Designing a minibinder against an insect NTF2-related export protein

The site on this target, an NTF2-related export protein from Neoptera, posed a problem of covering a broad surface of mixed chemistry. Its β-strands displayed leucines and valines among threonines, glutamines and an arginine, with loops and a short helical stretch alongside. A binder had to shield the greasy side chains from water while leaving the polar groups with hydrogen-bond partners.

Target sequence: MIGKEQLKDKIRDACNTAEEFTKLYYESMDRSRHQLSRHYMDTALLVWNGTGSVGKDQIQKFLEALPTSQHTVNSLDAQPVMEEAVSGQFTLLIQAAGSVHFGSGETKPFQQTFLITAQVLAQGIKWKIVSDCYRLQEPIES

Starting binder, 71 residues: MEEYEVIIVYWEDGEPHARLIYIDEEQARRLLREIRERPEYALLPNRSPDNFFPVTELDGKYYILQVQRRR

Predicted starting complex, target first:
């Protein structure tokens, strides 16, 4: 049975993990994109502005085709997923929002939602993306 | 017309699987209302954002859903 103090500790740990993960993710995305697929599970799903890519190889190919980017994260929310839904694996829902520009383009707001899970490996624990949804936020004009 | 995308994640044999499907506005509104009315399916405390990963259960299997409007 989880008490109030244990819940506070789990939320704090999730936020810390999310901060570390997203820091590495956006550094890879913006400055070392050839290494970006290392954050994804082999079977991960990316939905980028409505375009789906299945598997880390397709995801890497899609993301490398995008122009060079610069992300600034302004808000970050992280929450653990109930154990019953994830076969007891420690899994986090992360929502990041901020601004981005691609190439010489203008800066636009973005929102990105990650579902990441901890993989226990011989060398330790690594966090991998199960699903990733990226959205550029634009004024409603269409 | 299918105006919404749904990311469906579930674990099977200890492994996560993720799928993308598309639904219309009526289906999306029904889905989100049903999930909101079942607090035991919420991933987050009762104060969760309105537009992210609800958990739903069907035939003893859990699905994590993300519903959002297509671009």
């Amino acid at each position: 049975m989880i008490g109030k103090e244990q819940l506070k500790d789990k939320i704090r740990d999730a936020c810390n993990t999310a901060e570390e993960f997203t820091k590495l993710y956006y550094e890879s995305m913006d400055r070392s994109r050839h290494q970006l697929s290392r954050h994804y599970m082999d079977t991960a799903l990316l939905v980028w502005n409505g375009t789906g890519s299945v598997g880390k190889d397709q995801i890497q190919k899609f993301l490398e085709a995008l122009p060079t980017s610069q992300h600034t994260v302004n808000s970050l929310d992280a929450q653990p997923v109930m154990e019953e839904a994830v076969s007891g694996q420690f899994t986090l829902l992360i929502q990041a929002a901020g601004s981005v520009h691609f190439g010489s383009g203008e800066t636009k707001p973005f929102q990105q939602t990650f579902l990441i899970t901890a993989q226990v490996l011989a060398q330790g624990i690594k966090w991998k993306i199960v699903s990733d949804c990226y959205r550029l936020q634009e004024p409603i004009e269409s | 017309m299918e105006e919404y995308e749904v990311i469906i994640v579930y674990w099977e044999d200890g492994e996560p699987h993720a799928r993308l499907i598309y639904i219309d506005e009526e289906q999306a509104r029904r889905l989100l209302r049903e999930i909101r009315e079942r607090p035991e399916y919420a991933l987050l405390p009762n104060r969760s954002p309105d537009n992210f990963f609800p958990v739903t259960e069907l035939d003893g299997k859990y699905y994590i859903l993300q519903v959002q409007r297509r671009r």

All structures and outcomes described here were computed, so they are plausible predictions that no experiment has checked.

The starting binder faced the target with a four-stranded sheet. Its Ile7, Ala18 and Leu20 gathered around target Leu45, its Trp11 lay against the target's Val86 to Gln89 loop, and its final strand ran toward target Arg135. A script chose the substitutions, and each trial was built on and compared with the best design so far, called the working design.

Trial 1. For this binder, I7L, P49Y and Q68W together were predicted to hinder binding severely. Binder Ile7 had nestled against target Leu45, Val47 and Cys133, and binder Gln68 against target Arg135, while the loop residue Pro49 had no steady partner. The variant could not be placed on the target with confidence, so its new contacts were unknown. Altered branching at position 7 or a bulky indole at 68 may have spoiled the fit, but neither was tested alone. The starting binder remained the working design.

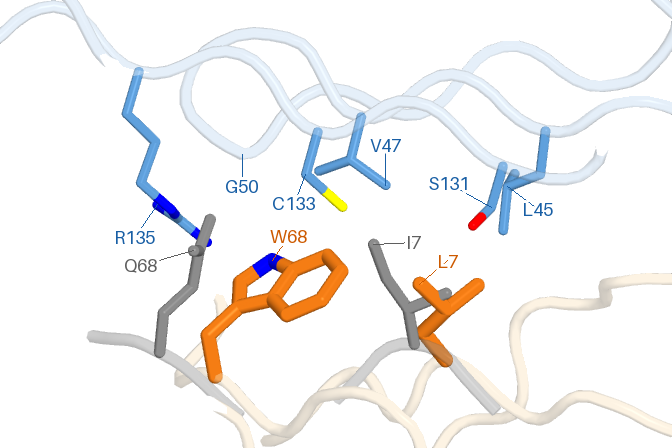
I7L and Q68W near target Leu45, Val47, Cys133 and Arg135, with old side chains in gray, new ones in orange and target residues in blue. Only one of the repeated predictions is pictured each time, with dashes for its possible hydrogen bonds; the text follows the consensus of the predictions, so the two can differ.

Trial 2. I'd call W11F neutral for predicted binding. On the binder's first strand, Trp11 had covered target Val86, Ser87, Gln89 and Thr117 and hydrogen-bonded to Gln89. Phenylalanine, smaller and lacking the ring NH, kept only the packing with Val86 and Gln89. Elsewhere, binder Arg47 gained a salt bridge to target Asp77. Either that compensated or a smaller aromatic ring was enough. The substitution was not kept.

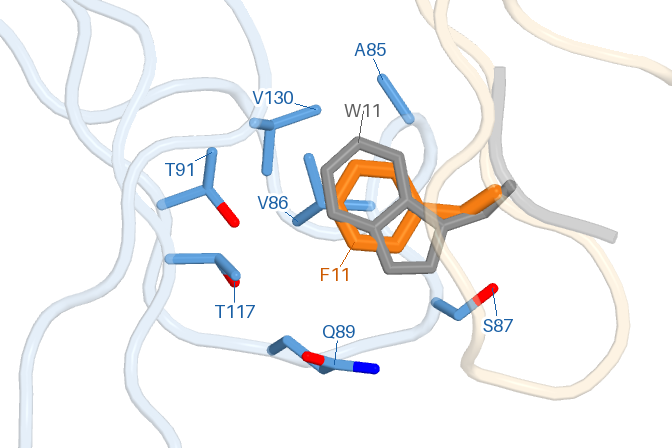
W11F beside target Val86, Ser87, Gln89 and Thr117.

Trial 3. In the model, A18K, L20Y and Q68E rendered the binder far less sticky toward the target. On the binder's second strand, Ala18 had touched target Leu45, and Leu20 both Leu45 and Val47. No reliable arrangement emerged for the variant. A charged lysine and a large tyrosine plausibly suited this nonpolar patch poorly, and any attraction between the new Glu68 and target Arg135 did not rescue them. The set was discarded.

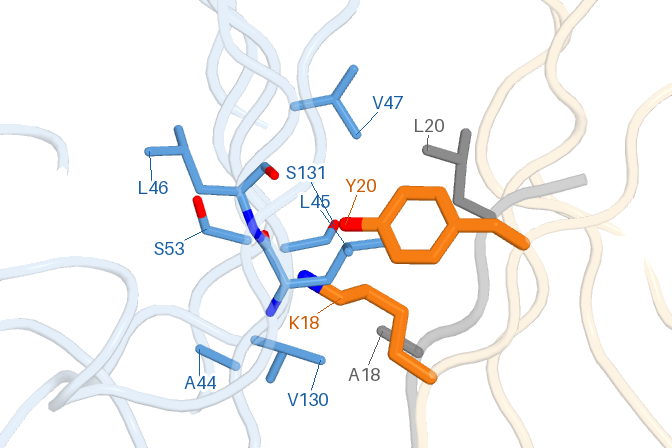
A18K and L20Y, laid onto the earlier design's pose, near target Leu45, Val47 and Val130.

Trial 4. My read on W11E with F53Y was a probable loss in predicted affinity. Binder Glu11 touched and hydrogen-bonded to target Ser87 but gave up the tryptophan's other partners. On the third strand, binder Phe53 had rested against target Leu93 and Thr113, whereas Tyr53 made no lasting contact. A new hydrogen bond from binder His17 to target Thr43 was not enough to compensate. The loss of aromatic packing at both positions was a likely cause, and the pair was dropped.

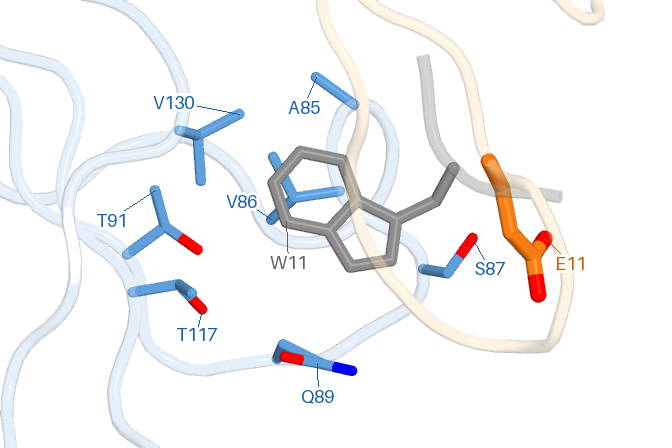
W11E beside target Val86, Ser87, Gln89 and Thr117.

Trial 5. With L20V, the predicted association of binder and target seemed to hold. Binder Val20 reached target Leu45 and Val47 just as leucine had. Valine is shorter but still nonpolar and well suited to a strand, which probably explained the tolerance. The working design kept Leu20.

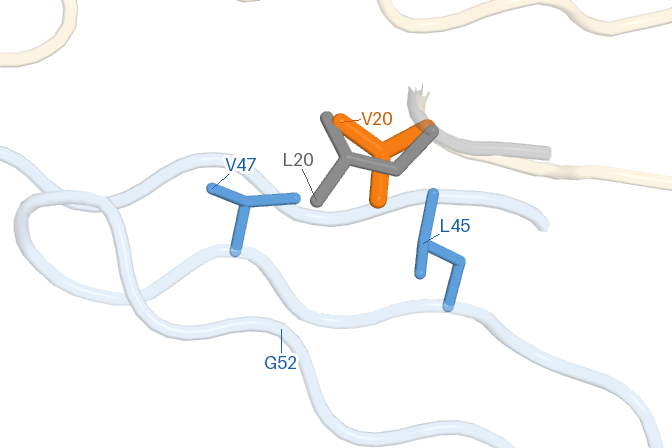
L20V facing target Leu45, Val47 and Gly52.

Trial 6. For this binder, I7F was expected to hinder binding. Binder Phe7 met the same target residues as isoleucine, Leu45, Val47 and Cys133, but the binder shifted on the target and its Leu65 came against target Leu115. The shift suggested that the ring was too bulky to fit without moving the whole sheet, so an unchanged set of neighbors need not mean an equally good fit. Ile7 stayed.

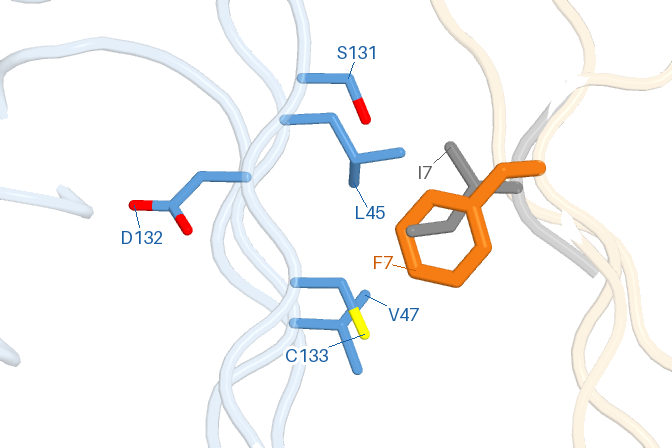
I7F against target Leu45, Val47 and Cys133.

Trial 7. I'd call E40L a predicted winner for binding the target. Neither glutamate nor leucine at this binder loop position made steady contact with the target, so the contacts did not explain the gain. Removing a negative charge or changing the loop's preferred shape might have mattered. E40L entered the working design.

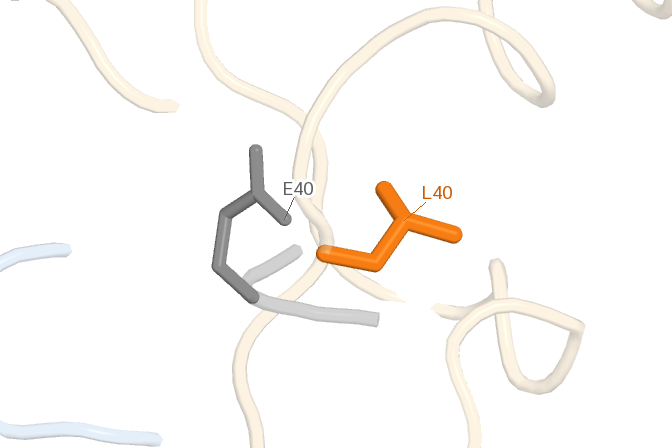
E40L, with no target residue close enough to be drawn.

Trial 8. R47N and P54A together rendered the modelled binder stickier toward the target. Binder position 47, in a loop, and position 54, in the third strand, had no steady target partner before or after. Elsewhere, binder Val9 gained contact with target Val130, while binder Trp11 lost one with target Leu115. Replacing proline restores a backbone NH and may have relaxed the strand, but the credit could not be divided. Both substitutions were carried forward.

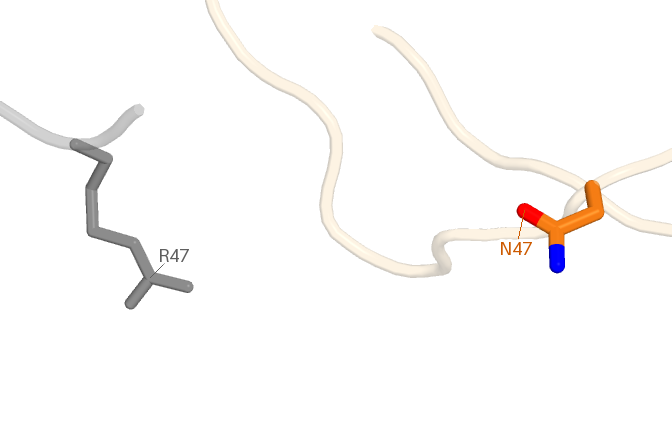
R47N, with the old binder laid onto the new pose and no target residue near enough to be drawn.

Trial 9. My read on I7V with R71W was probably no real difference in computed affinity. Binder Val7 kept target Leu45 and Cys133 but no longer reached Val47. At the binder's end, Arg71 had lain against the similarly charged target Arg135, and tryptophan lost both that contact and the likely repulsion. Binder Ile64 also parted from target Leu115, and binder Gln68 from target Arg135. Position 7 seemed to accept shrinking more readily than enlargement, although opposing effects could have cancelled. Neither substitution was kept.

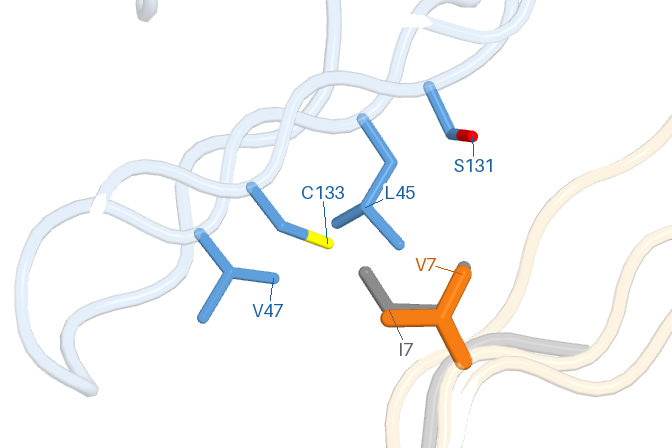
I7V near target Leu45, Val47 and Cys133.

Trial 10. With A42P, the modelled association seemed to improve. Binder Ala42 had no steady partner, and proline only grazed target Gln79. The more telling change was next door, where binder Tyr41 now rested against target Pro80 and hydrogen-bonded to its backbone. Proline restricts backbone rotation, so it may have held the loop in a shape that presented its neighbor well. A42P joined the working design.

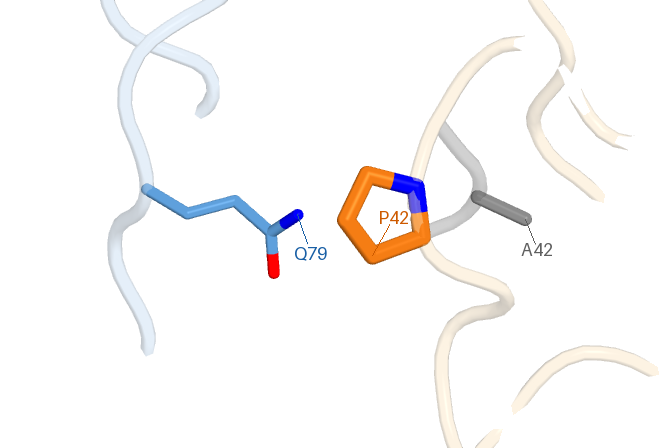
A42P near target Gln79, with the old binder laid onto the new pose.

Trial 11. For this binder, T56I was predicted to be binding-neutral. Threonine and isoleucine are both β-branched and comfortable in a strand, and neither engaged the target from this spot on the binder's third strand. Binder Tyr41 lost a hydrogen bond to target Gln79 at no evident cost. Thr56 was retained.

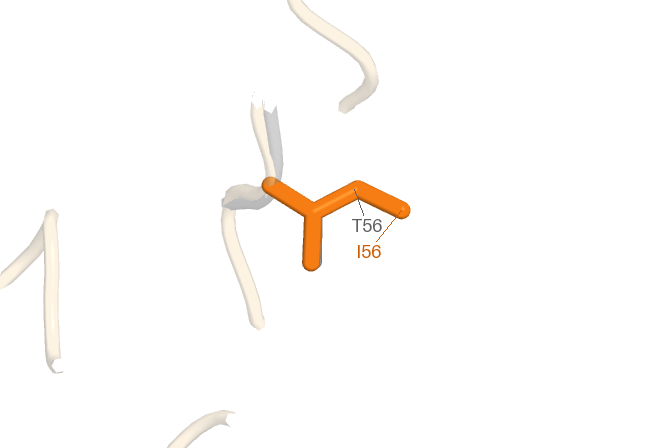
T56I, with no target residue within drawing range.

Trial 12. I'd call R71Q neutral for binding in the predictions. Binder Arg71 had sat against target Arg135 and hydrogen-bonded to target Gln137. Glutamine kept the Arg135 contact while shedding both the like charge and the hydrogen bond, perhaps an even trade. Binder Tyr41 gained contact with target Met82 and lost its bond to target Gln79. The working design was unchanged.

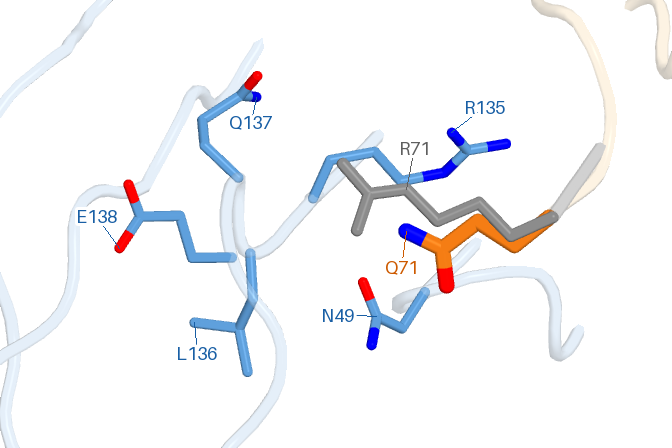
R71Q near target Asn49, Arg135 and Gln137.

Trial 13. In the model, Y41N, L43G and P49L made the binder stickier toward the target. Binder Tyr41 had spread over target Gln79, Pro80 and Val81, hydrogen-bonding to Gln79 and the Pro80 backbone. Asn41 instead bonded to the backbone of both Pro80 and Met82 and lay against Val81 and Met82. Its short amide, both donor and acceptor, appeared well matched to this exposed main chain. Binder Gly43 brushed target Gln79, where Leu43 had by then no steady contact, and position 49 stayed out of contact. Binder Phe53 gained target Gln95 and Thr113, while binder Leu20 lost target Leu45. No substitution was isolated, and all three were carried forward.

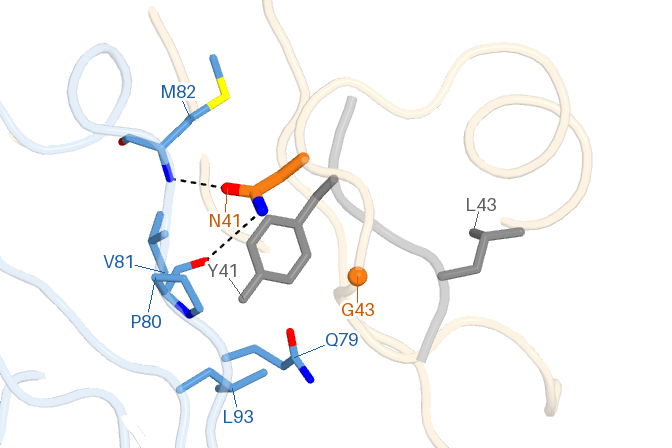
Y41N and L43G beside target Gln79, Pro80, Val81 and Met82.

Trial 14. My read on V55A was a probable drop in predicted affinity. From the third strand, binder Val55 had pressed against target Met82, which alanine could scarcely reach. Binder Asn41 also lost its bond to the target's Pro80 backbone and its contact with Val81. Valine's extra carbons therefore seemed both to cover the methionine and to support the nearby loop. Val55 stayed.

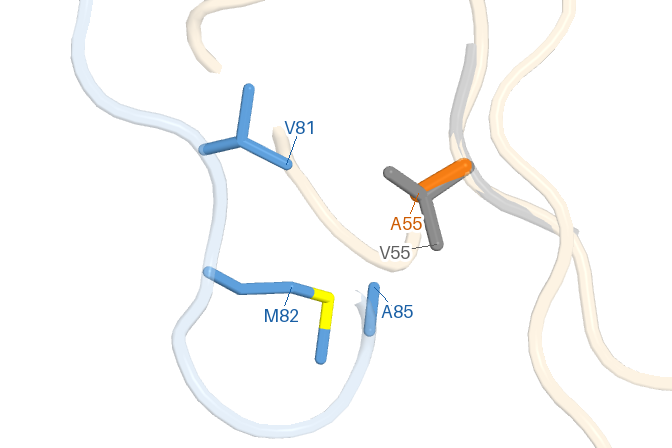
V55A near target Val81, Met82 and Ala85.

Trial 15. With P16I, Q66F and R70E, the computed association seemed to deteriorate. Binder Ile16 kept proline's target partners, Met41 and Val130, binder Phe66 kept glutamine's, Thr113 and Cys133, and position 70 still only skimmed target Arg135. The losses lay elsewhere: binder Gly14 gave up its backbone bond to target Gln89, binder Trp11 left target Thr117, and binder Asn41 left target Val81. A new bond from the binder's Gly43 backbone to target Gln79 did not offset them. Pro16 may have been shaping the hairpin that carried Trp11 and Gly14, though this trial could not single it out. The set was discarded.

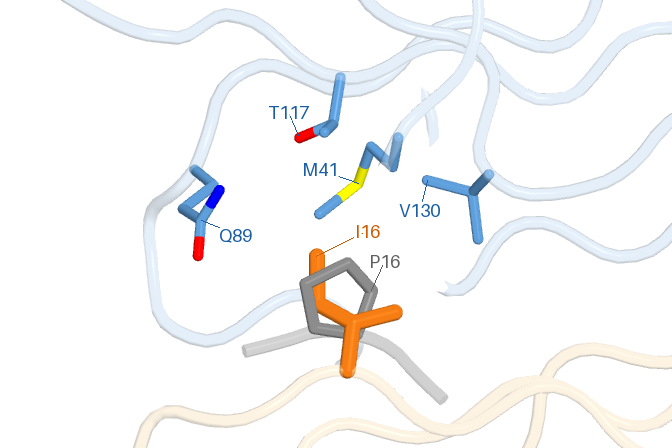
P16I near target Met41, Gln89, Thr117 and Val130.

Trial 16. For this binder, Y22N was computed to be binding-neutral. On the second strand, binder Tyr22 had only fleetingly met target Gly50, and asparagine made no steady contact. A ring so far toward the rim of the interface apparently contributed little. The substitution was not adopted.

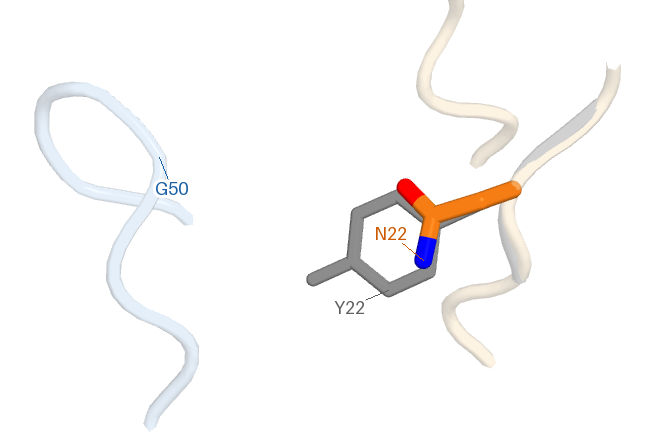
Y22N near target Gly50.

Trial 17. I'd call P16N, L20R and N41Y together a heavy loser for predicted binding. Binder Asn16 kept target Val130 but lost Met41. Binder Arg20 exchanged leucine's nonpolar contact with target Val47 for a hydrogen bond to the target's Gly50 backbone. Binder Tyr41 leaned on target Gln79 and Pro80 without asparagine's backbone bonds, and binder Phe53 lost target Gln95 and Thr113. Polar groups replacing nonpolar packing and a poorer grip by the loop could each have contributed. None was kept.

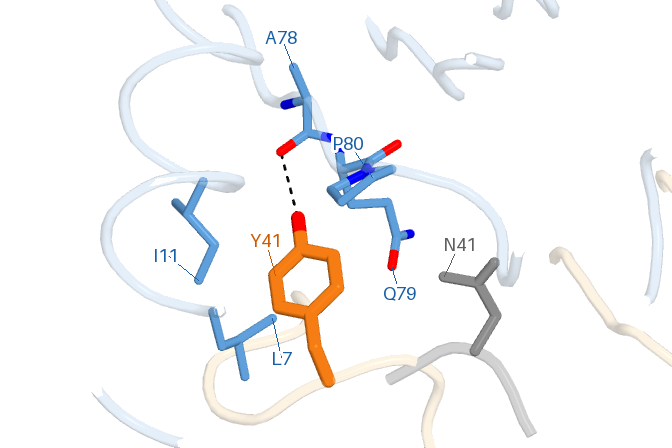
N41Y near target Gln79 and Pro80, with the old binder laid onto the new pose.

Trial 18. R19E, I64K and R69Q rendered the binder much less sticky toward the target in the predictions. Binder position 19 still just brushed target Leu45, and Gln69 kept the bond to target Arg135 that Arg69 had made through its backbone. On the fourth strand, however, binder Ile64 had fitted against target Val81 and Leu115, and lysine held neither. Binder Asn41 lost target Val81 and the Pro80 backbone bond, and binder Leu44 lost target Leu93, although binder Leu20 regained target Leu45. Since burying a charge among hydrocarbons is costly, I64K was the leading suspect, though it was not tested alone. The set was dropped.

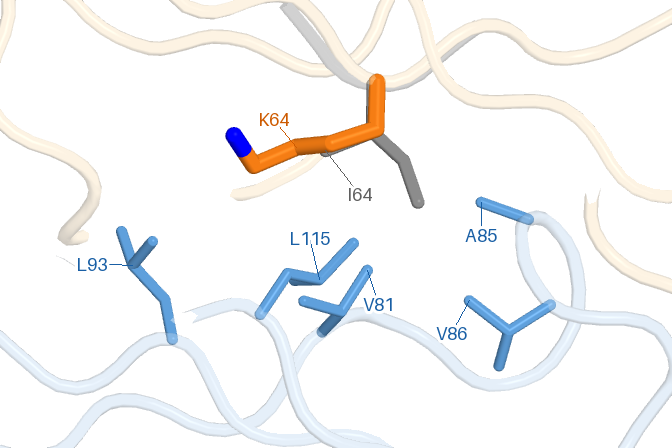
I64K facing target Val81, Val86, Leu93 and Leu115.

Trial 19. My read on R19K with P45K was probably no real change in predicted affinity. Binder Lys19 preserved arginine's charge and its marginal contact with target Leu45. In the loop, binder Pro45 had grazed target Leu93 and Gln95, and lysine grazed Asp77 and Gln95 without forming a salt bridge. Binder Leu44 gained target Gln79, while binder Gln66 lost target Cys133. Both substituted positions seemed too peripheral to matter much, and neither change was kept.

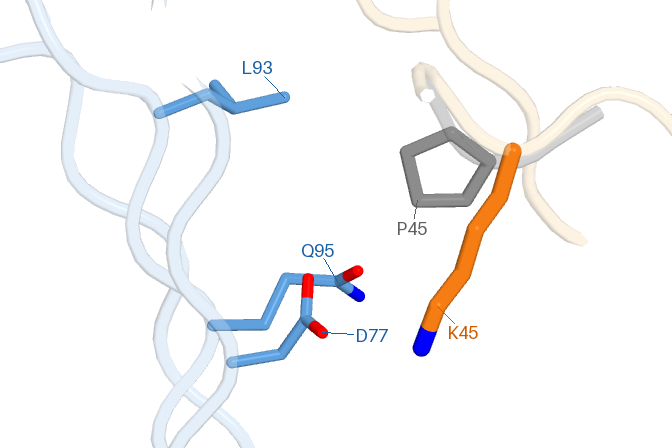
P45K near target Asp77, Leu93 and Gln95.

The best design overall was the one made in trial 13, carrying E40L, Y41N, A42P, L43G, R47N, P49L and P54A. It was predicted to bind far better than the starting binder, with a confidently modelled interface.

Final sequence: MEEYEVIIVYWEDGEPHARLIYIDEEQARRLLREIRERPLNPGLPNNSLDNFFAVTELDGKYYILQVQRRR

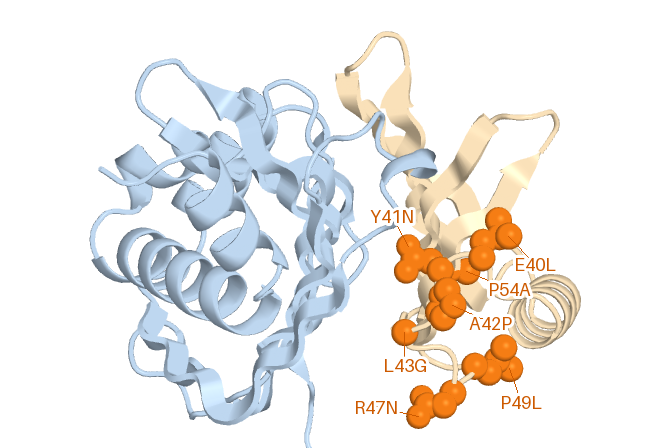
The final complex, with the target in pale blue, the binder in pale orange and the side chains that differ from the start as orange spheres.

The predictions favored a binder that covered the target's greasy patches with nonpolar side chains of fitting size. Binder Ile7, Ala18 and Leu20 served the patch around target Leu45 and Val47, where valine was tolerated at 20 and apparently at 7. Binder Val9 and Pro16 covered target Val130, Ile64 met target Val81 and Leu115, and Val55 and Tyr62 covered target Met82. Aromatic rings suited binder position 11, where tryptophan or phenylalanine lay against target Val86 and Gln89, and position 53, where phenylalanine joined binder Leu44 at target Leu93.

Around these patches, the predictions favored well-placed polar partners: binder Asn41 for the target's Pro80 and Met82 backbone, the binder's Gly14 backbone for target Gln89, and binder Glu5 and the Arg69 backbone for target Arg135. Every step forward included a change within binder residues 40 to 49, often at positions with little direct contact, which suggested that the shape of that loop mattered. The clearest things to avoid were an aromatic ring at binder position 7 and trimming position 55 to alanine. On the weaker evidence of combined substitutions, the predictions also argued against replacing Pro16 and against putting charges at binder positions 11, 18, 20 and 64.